# Design review of a minibinder against the phosphatase NudJ

The binder covered a largely acidic surface of NudJ, a phosphatase from Betaproteobacteria. Glutamates and aspartates from a helix, a strand and nearby loops lay beside a patch of aromatic and aliphatic side chains, with arginines scattered among them.

Target sequence: MNPETWAAHVTVAAIVERDGRFLLVEEHTDDGLRLNQPAGHLEAGETLAEAVVRETLEESAHPFTPEALVGVYMTHFERPARSDAGGAGDASGAAQDPSGSPASGVTYLRFTYCGSSGEADANRALDPDIVRTLWMSADELRACPERHRTPLVMRCIDDYLAGRRFPLDFVHTHSVGPTRSSKSGNP

Starting minibinder, 90 residues: MTKEELIREFRKALEELRALNEEEKADLAASPRYQEMRMLLKQAQRLEFDAAMNPESLSPDEFDRLERLMAEVGLLLYDVKMAGARRRAQ

Folding the sequences together gives this model.
């Protein structure tokens, strides 16, 4: 592992509220079915706003119009101690670096937007790992924390309900590169 | 191979995709297989998240899916290279 190539994962997520209920996806994971907002990685050539529109469409078949940024949420997973590493003479000793380098774990940044949505496109297939979409109240979601993909699922909803909003241009997108990739410019 | 080794090899495959030049990226985007490959990469990214969250949880089915995704990324990279070679030969 090369510490000079460490990078955080940048992800986006969408909060859509309709009549007091929130749009969720139910997805397959290692530990069974879990609830999340529509969410996924930023791809090369996209703005964060474009990524969240694309992910919401892909995972829920809903068009999404972002209106505000609710927050940016950092999650760091520590690398577990390896028993087969023996502890002596192993380069994994660098895995204890507290700076969050690749030797010490994996970091995700989640940019959560809120906004409005049109009707789902009934003809659009969902991503293979998505079982279905759901509309759930905050109380229903709070009642089943074991079903959440991570604690951030509810945390993002709580922040949204508390009125946390940043204007979309809080994240400034500065264009310095060549023509944007066609994968971000959906037809 | 171990779960950690598989994940490391998958990250290397993703880096190769990210390192494509602009012409190769355009060929990738034009490929009929590109949307299928993107969906497979999203599945792999979910498995990577699961592995980061709990390194011992990757099931045999998910292990097999990662291996298939690595193979598909390799085939896609090959297709992109062949498209570039055909274009340069014109």
């Amino acid at each position: 592992m090369n510490p000079e190539t460490w990078a955080a994962h940048v992800t986006v997520a969408a909060i859509v509220e309709r009549d007091g209920r929130f749009l969720l996806v139910e997805e397959h994971t290692d530990d069974g079915l879990r609830l999340n907002q529509p969410a996924g990685h930023l791809e090369a050539g996209e703005t964060l706003a474009e990524a969240v529109v694309r992910e919401t469409l892909e995972e829920s078949a809903h068009p999404f119009t972002p209106e505000a940024l609710v927050g940016v949420y950092m999650t760091h997973f520590e690398r577990p101690a390896r028993s087969d590493a023996g502890g002596a003479g192993d380069a994994s000793g660098a895995a204890q670096d507290p700076s969050g380098s690749p030797a010490s774990g994996v970091t995700y940044l989640r940019f959560t937007y809120c906004g409005s949505s049109g009707e789902a496109d009934a003809n659009r297939a969902l991503d293979p790992d998505i079982v279905r979409t759901l509309w759930m109240s905050a109380d229903e979601l709070r009642a089943c924390p074991e079903r959440h993909r991570t604690p951030l699922v509810m945390r993002c909803i709580d922040d949204y309900l508390a009125g946390r909003r940043f204007p979309l241009d809080f994240v400034h997108t500065h264009s310095v590169g060549p023509t944007r990739s066609s994968k971000s410019g959906n037809p | 191979m171990t779960k950690e080794e598989l994940i490391r090899e998958f990250r290397k495959a993703l880096e190769e995709l990210r390192a494509l030049n602009e012409e190769e990226k355009a060929d990738l985007a034009a490929s009929p297989r590109y949307q299928e490959m993107r969906m497979l990469l999203k599945q792999a990214q979910r498995l990577e998240f699961d592995a980061a969250m709990n390194p011992e949880s990757l099931s045999p089915d998910e292990f097999d899916r990662l291996e298939r995704l690595m193979a598909e990324v390799g085939l896609l990279l090959y297709d992109v290279k062949m498209a570039g070679a055909r274009r340069r030969a014109q």

Every structure and every effect on binding described here was predicted by computation, not measured.

The starting design made most of its contacts through its third helix. A script chose the changes, and each mutant was built on and compared with the baseline, meaning the best design up to that point.

## Q to R at position 45

Binder Q45 rested against target H41. With arginine in its place, computed binding went down sharply. The mutant could not be placed reliably on the target, so no contacts were available to explain the loss.

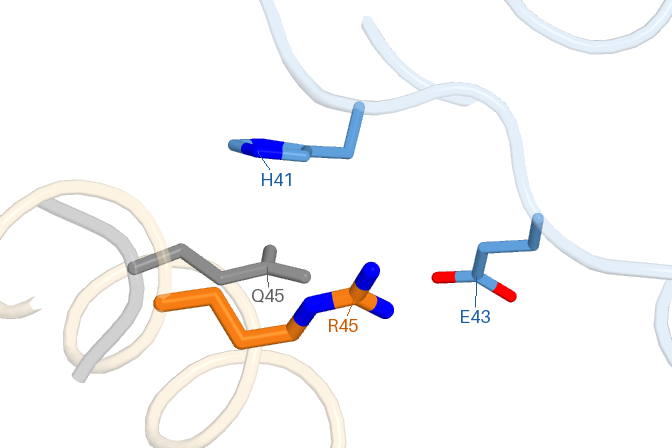
Q to R at position 45, overlaid on the baseline pose near target H41 and E43, with the old side chain gray, the new one orange and target residues blue. Here and below, any dashes link polar atoms that lie close in one sampled model; the description keeps to bonds found in a majority of the models.

## A to T at position 52

The methyl group of binder A52 sat against target F77 and V106. Threonine was predicted to be strongly deleterious, and it left the binding arrangement uncertain. Its side chain branches next to the backbone and carries a hydroxyl, which may have suited neither the helix nor these nonpolar neighbors.

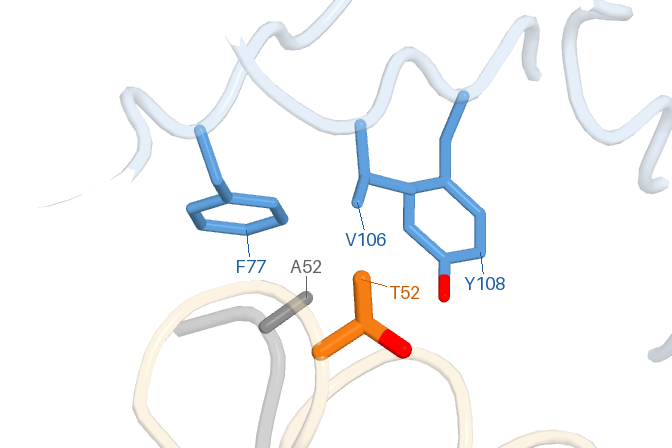
A to T at position 52, overlaid on the baseline pose beside target F77, V106 and Y108.

## R to K at position 46

Binder R46, in the third helix, formed salt bridges with target E27, E59 and D129. Lysine left computed binding about level and was not adopted. It kept the bridges to E27 and E59 but lost D129, suggesting that a shorter cation could still satisfy this acidic cluster.

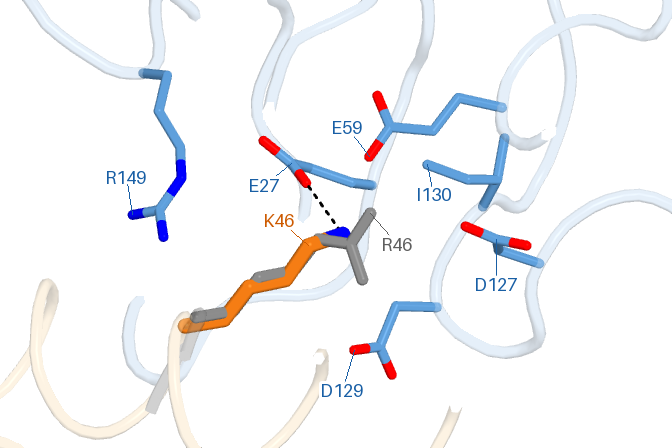
R to K at position 46, with target E27, E59 and D129.

## R to M at position 46

The same arginine, paired with target E27, E59 and D129, was next changed to methionine. Computed binding fell steeply, and no dependable model of the complex emerged. Methionine is long and flexible like lysine but uncharged, so the missing positive charge was the likely cause.

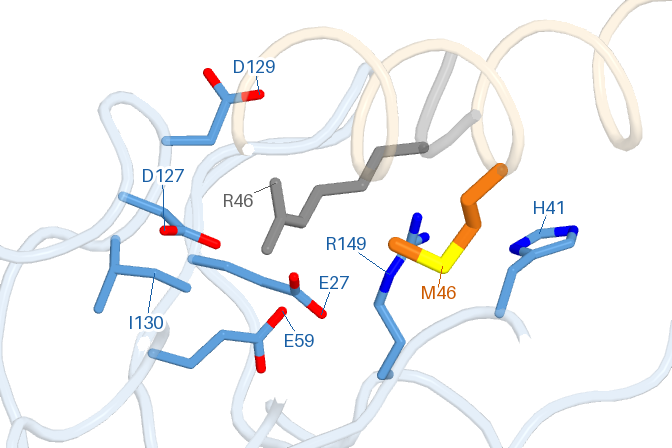
R to M at position 46, overlaid on the baseline pose among target E27, E59 and D129.

## A to V at position 44 and E to F at position 48

In the third helix, binder A44 had no lasting contact with the target, while E48 only grazed target H9 and Y108. Together the changes were predicted to be highly deleterious. The binder's placement became uncertain, and the loss could not be assigned to either change, although valine is generally a poorer helix former than alanine.

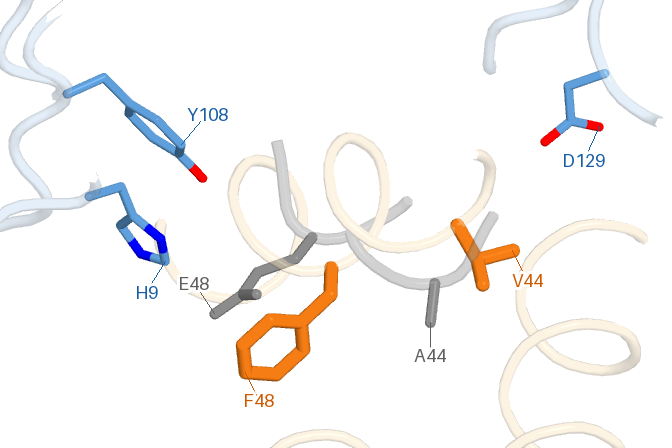
A to V at position 44 and E to F at position 48, overlaid on the baseline pose with target H9, Y108 and D129.

## R to A at position 38 and R to K at position 46

Binder R38 formed salt bridges with target E43 and E58, close to target R54, while binder R46 engaged target E27, E59 and D129. This pair sent computed binding far down, with no trustworthy bound structure. Since the lysine alone had been neutral, suspicion fell on the loss of a large side chain at position 38, or on the combination.

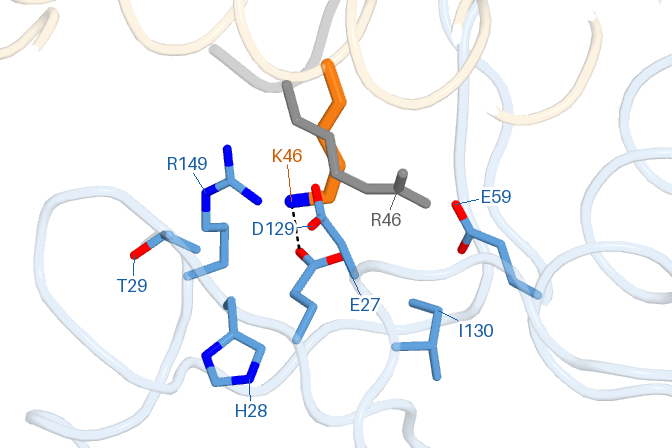
R to K at position 46 in the double mutant, with target E27, E59 and D129.

## E to Y at position 62

From the fourth helix, binder E62 hydrogen-bonded to the backbone of target D30, which brought their negative side chains close together. Computed binding went up greatly with tyrosine, and this mutant became the baseline.

Y62 lay against target D30, and the binder shifted. Binder S59 gained hydrogen bonds to D30, binder D50 no longer crowded that residue's charge, and binder K42 lost its bridge to target E59. Relief of repulsion around D30 plausibly accounted for the gain.

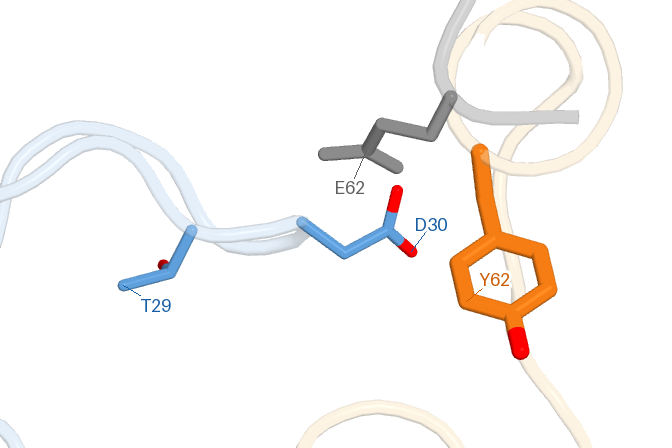
E to Y at position 62, with target T29 and D30.

## E to F at position 48 and L to E at position 69

Binder E48 made only glancing contact with target H9 and Y108, and L69, in the fourth helix, had no consistent target partner. The pair was predicted to be strongly beneficial, and both changes joined Y62 in the baseline.

F48 settled against target H9 and V106, while E69 made no stable contact. The binder shifted again: its K3 paired with target D30 and its F63 met target R79. Binder S59 and Y62 lost their contacts with D30, and binder D50 moved back near that charge.

An aromatic ring probably suited the H9 and V106 patch better than a carboxylate, but neither change was tested alone. The earlier loss involving F48 could have reflected the accompanying valine or the different background.

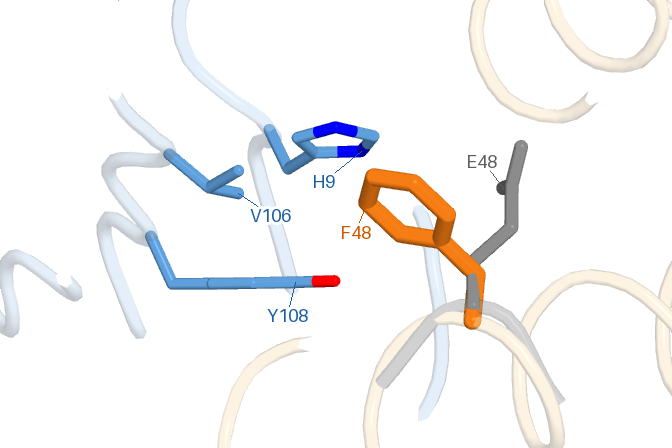
E to F at position 48, with target H9, V106 and Y108.

## D to S at position 50 and F to Y at position 63

Binder D50 bridged to target R149 and hydrogen-bonded to the backbone of the like-charged target D30. Binder F63 leaned on target R79 and V106. Computed binding hardly moved when both were changed, so the baseline stayed.

S50 hydrogen-bonded to R149, and Y63 kept R79 but lost V106. New hydrogen bonds also linked binder Q43 to target D129 and the backbone of binder R46 to target R149. These bonds and the reduced repulsion may have offset the lost contacts.

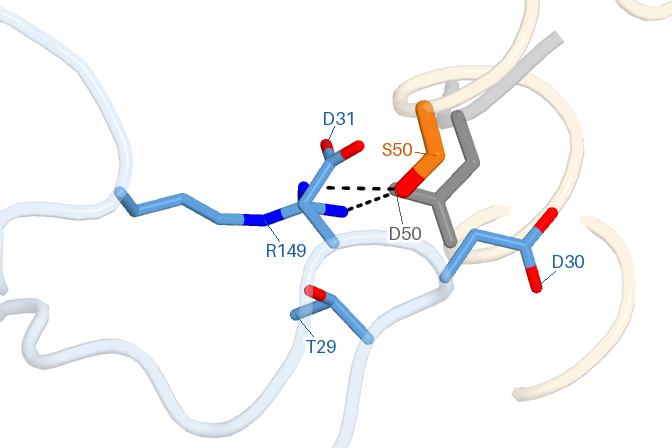
D to S at position 50, with target T29, D30, D31 and R149.

## Q to R at position 43

Binder Q43 touched P128 in a target loop. The change to arginine was predicted to be neutral and was not kept. R43 retained P128 and added a salt bridge to target D129, which perhaps offered little because binder R46 already paired with that aspartate.

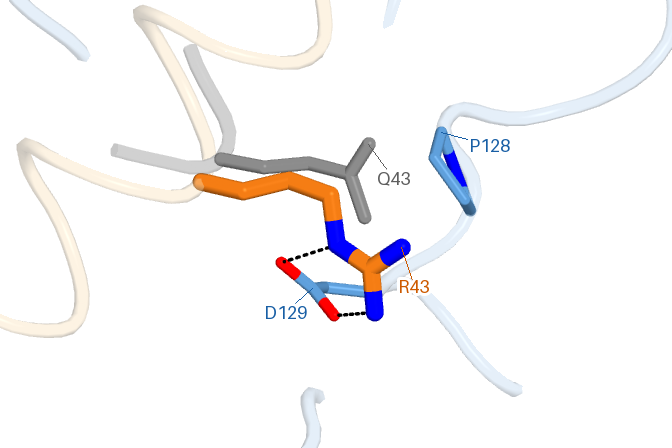
Q to R at position 43, with target P128 and D129.

## R to F at position 38

Binder R38 paired with target E43 and E58 while lying near the positive charge of target R54. With phenylalanine, computed binding was essentially unchanged, and arginine remained in the baseline.

The ring lay against E43 and R54, binder Q45 gained a hydrogen bond to E43, and binder M39 lost touch with target P128. Set beside the mutant containing alanine here, this suggested that bulk mattered more than charge.

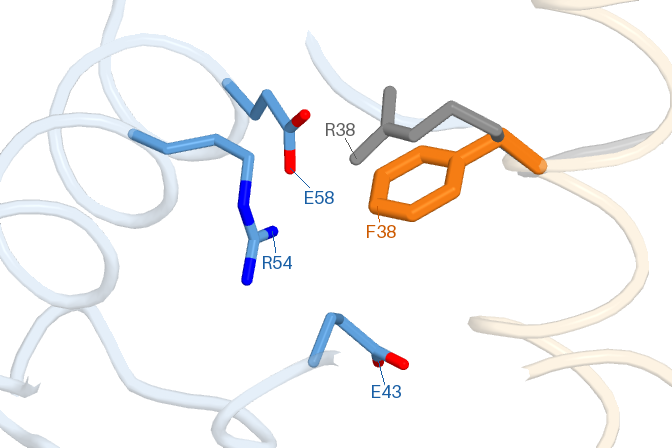
R to F at position 38, with target E43, R54 and E58.

## N to K at position 54

In the loop after the third helix, binder N54 just brushed target D31. Lysine made no appreciable difference to computed binding and was set aside. It did form a salt bridge with D31, but such a pair between loops may barely repay the cost of shedding water and ordering the side chain.

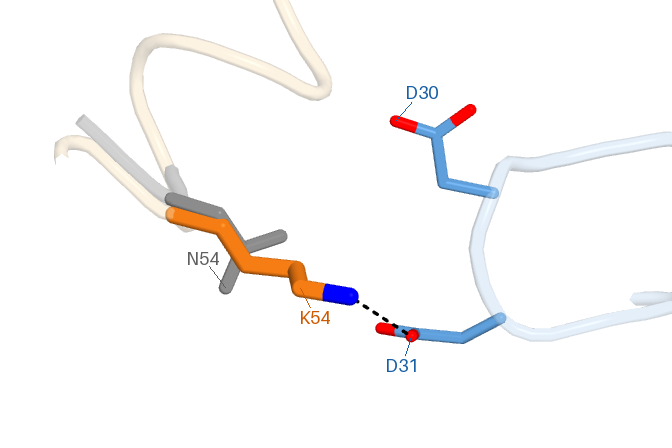
N to K at position 54, with target D30 and D31.

## F to Y at position 63

Binder F63, which contacted target R79 and V106 from the fourth helix, was now changed alone. The prediction was neutral, and phenylalanine stayed. Y63 lost V106 and only skimmed R79, implying that close packing at this position contributed little.

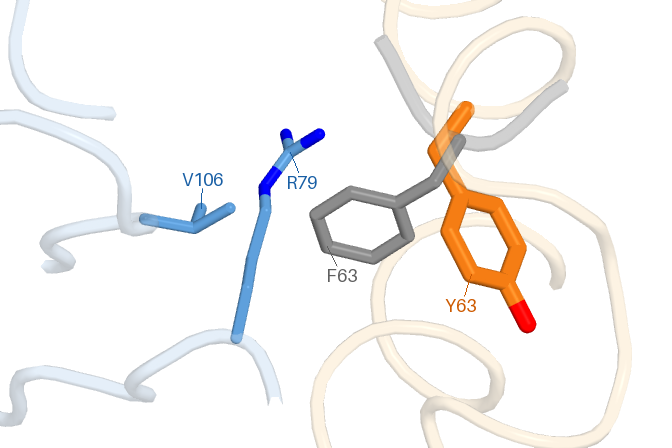
F to Y at position 63, with target R79 and V106.

## D to S at position 61 and M to R at position 82

In the fourth helix, binder D61 formed a salt bridge with target R82, whereas binder M82 had no persistent target contact. Computed binding stayed about the same, and neither change was carried forward. Neither new side chain held on to the target, though binder P60 gained contact with target A81. The bridge from D61 appeared dispensable.

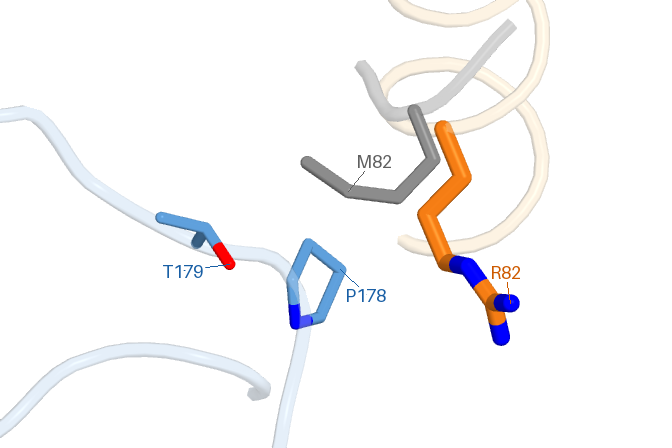
M to R at binder position 82, with target P178 and T179.

## Q to R at position 45 and D to E at position 61

Binder Q45 lay on target H41, and binder D61 paired with target R82. This combination was predicted to be neutral, leaving the baseline in place. R45 kept H41 and formed a bridge to target E43 as binder R38 lost its own, while E61 found no steady partner.

One arginine apparently stood in for another. The same change at position 45 had been very costly in the starting design, so its tolerance here probably depended on the shifted pose or the other sequence differences.

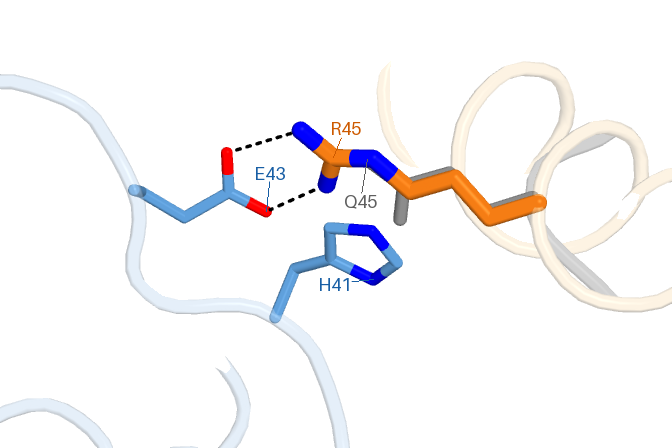
Q to R at position 45, with target H41 and E43.

## K to Q at position 42

Binder K42 formed salt bridges with target E55, E58 and D127, near the like-charged target R54. Glutamine moved computed binding neither clearly up nor down, so lysine was retained. Q42 hydrogen-bonded to E58, and that bond, with less repulsion from R54, may have compensated for the lost bridges.

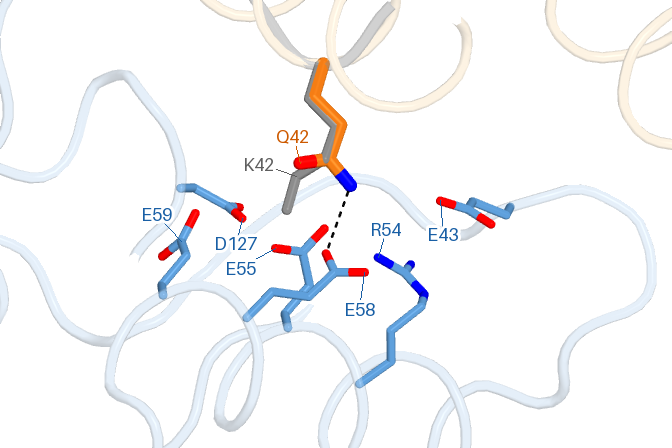
K to Q at position 42, with target R54, E55, E58 and D127.

## A to L at position 52

In this baseline, binder A52 touched target F77. Leucine was predicted to be neutral and was not taken forward. It reached target F77, V106 and Y108, and binder P60 gained contact with target A81. Room for leucine suggested that threonine's problem had been shape or polarity more than size, although the two were tested on different baselines.

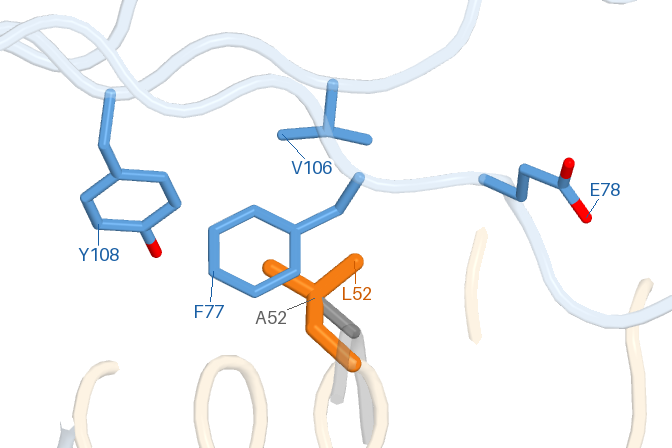
A to L at position 52, with target F77, V106 and Y108.

## The resulting design

The best design carried E to F at position 48, E to Y at position 62 and L to E at position 69. Its computed binding was far above that of the start, and its interface was predicted with confidence.

Final sequence: MTKEELIREFRKALEELRALNEEEKADLAASPRYQEMRMLLKQAQRLFFDAAMNPESLSPDYFDRLEREMAEVGLLLYDVKMAGARRRAQ

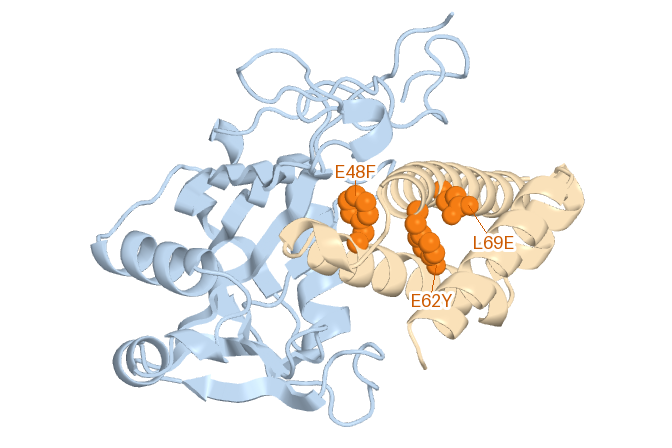
The whole final complex, with the target pale blue, the binder pale orange and the side chains that differ from the start as orange spheres.

## What this target wanted from a binder

The predictions favored a helix presenting positive charge to the acidic cluster and nonpolar side chains to the neighboring strands. Binder position 46 called for arginine or lysine facing target E27 and E59. Position 38 accepted a large side chain, charged or aromatic, and position 42 accepted lysine or glutamine.

On the nonpolar side, the favored design placed F48 against target H9 and V106, a change that gained only in company with E69. Position 52 took alanine or leucine beside target F77. Binder F49 and M53 also covered F77 but were never varied. Near target D30, the predictions preferred tyrosine to glutamate at position 62, even though its direct contact did not persist.

The predictions argued against methionine at 46 and threonine at 52, and less directly against alanine at 38 and valine at 44, each seen only in a double mutant. Arginine at 45 depended on context, and extra salt bridges from positions 43 and 54 brought no computed gain.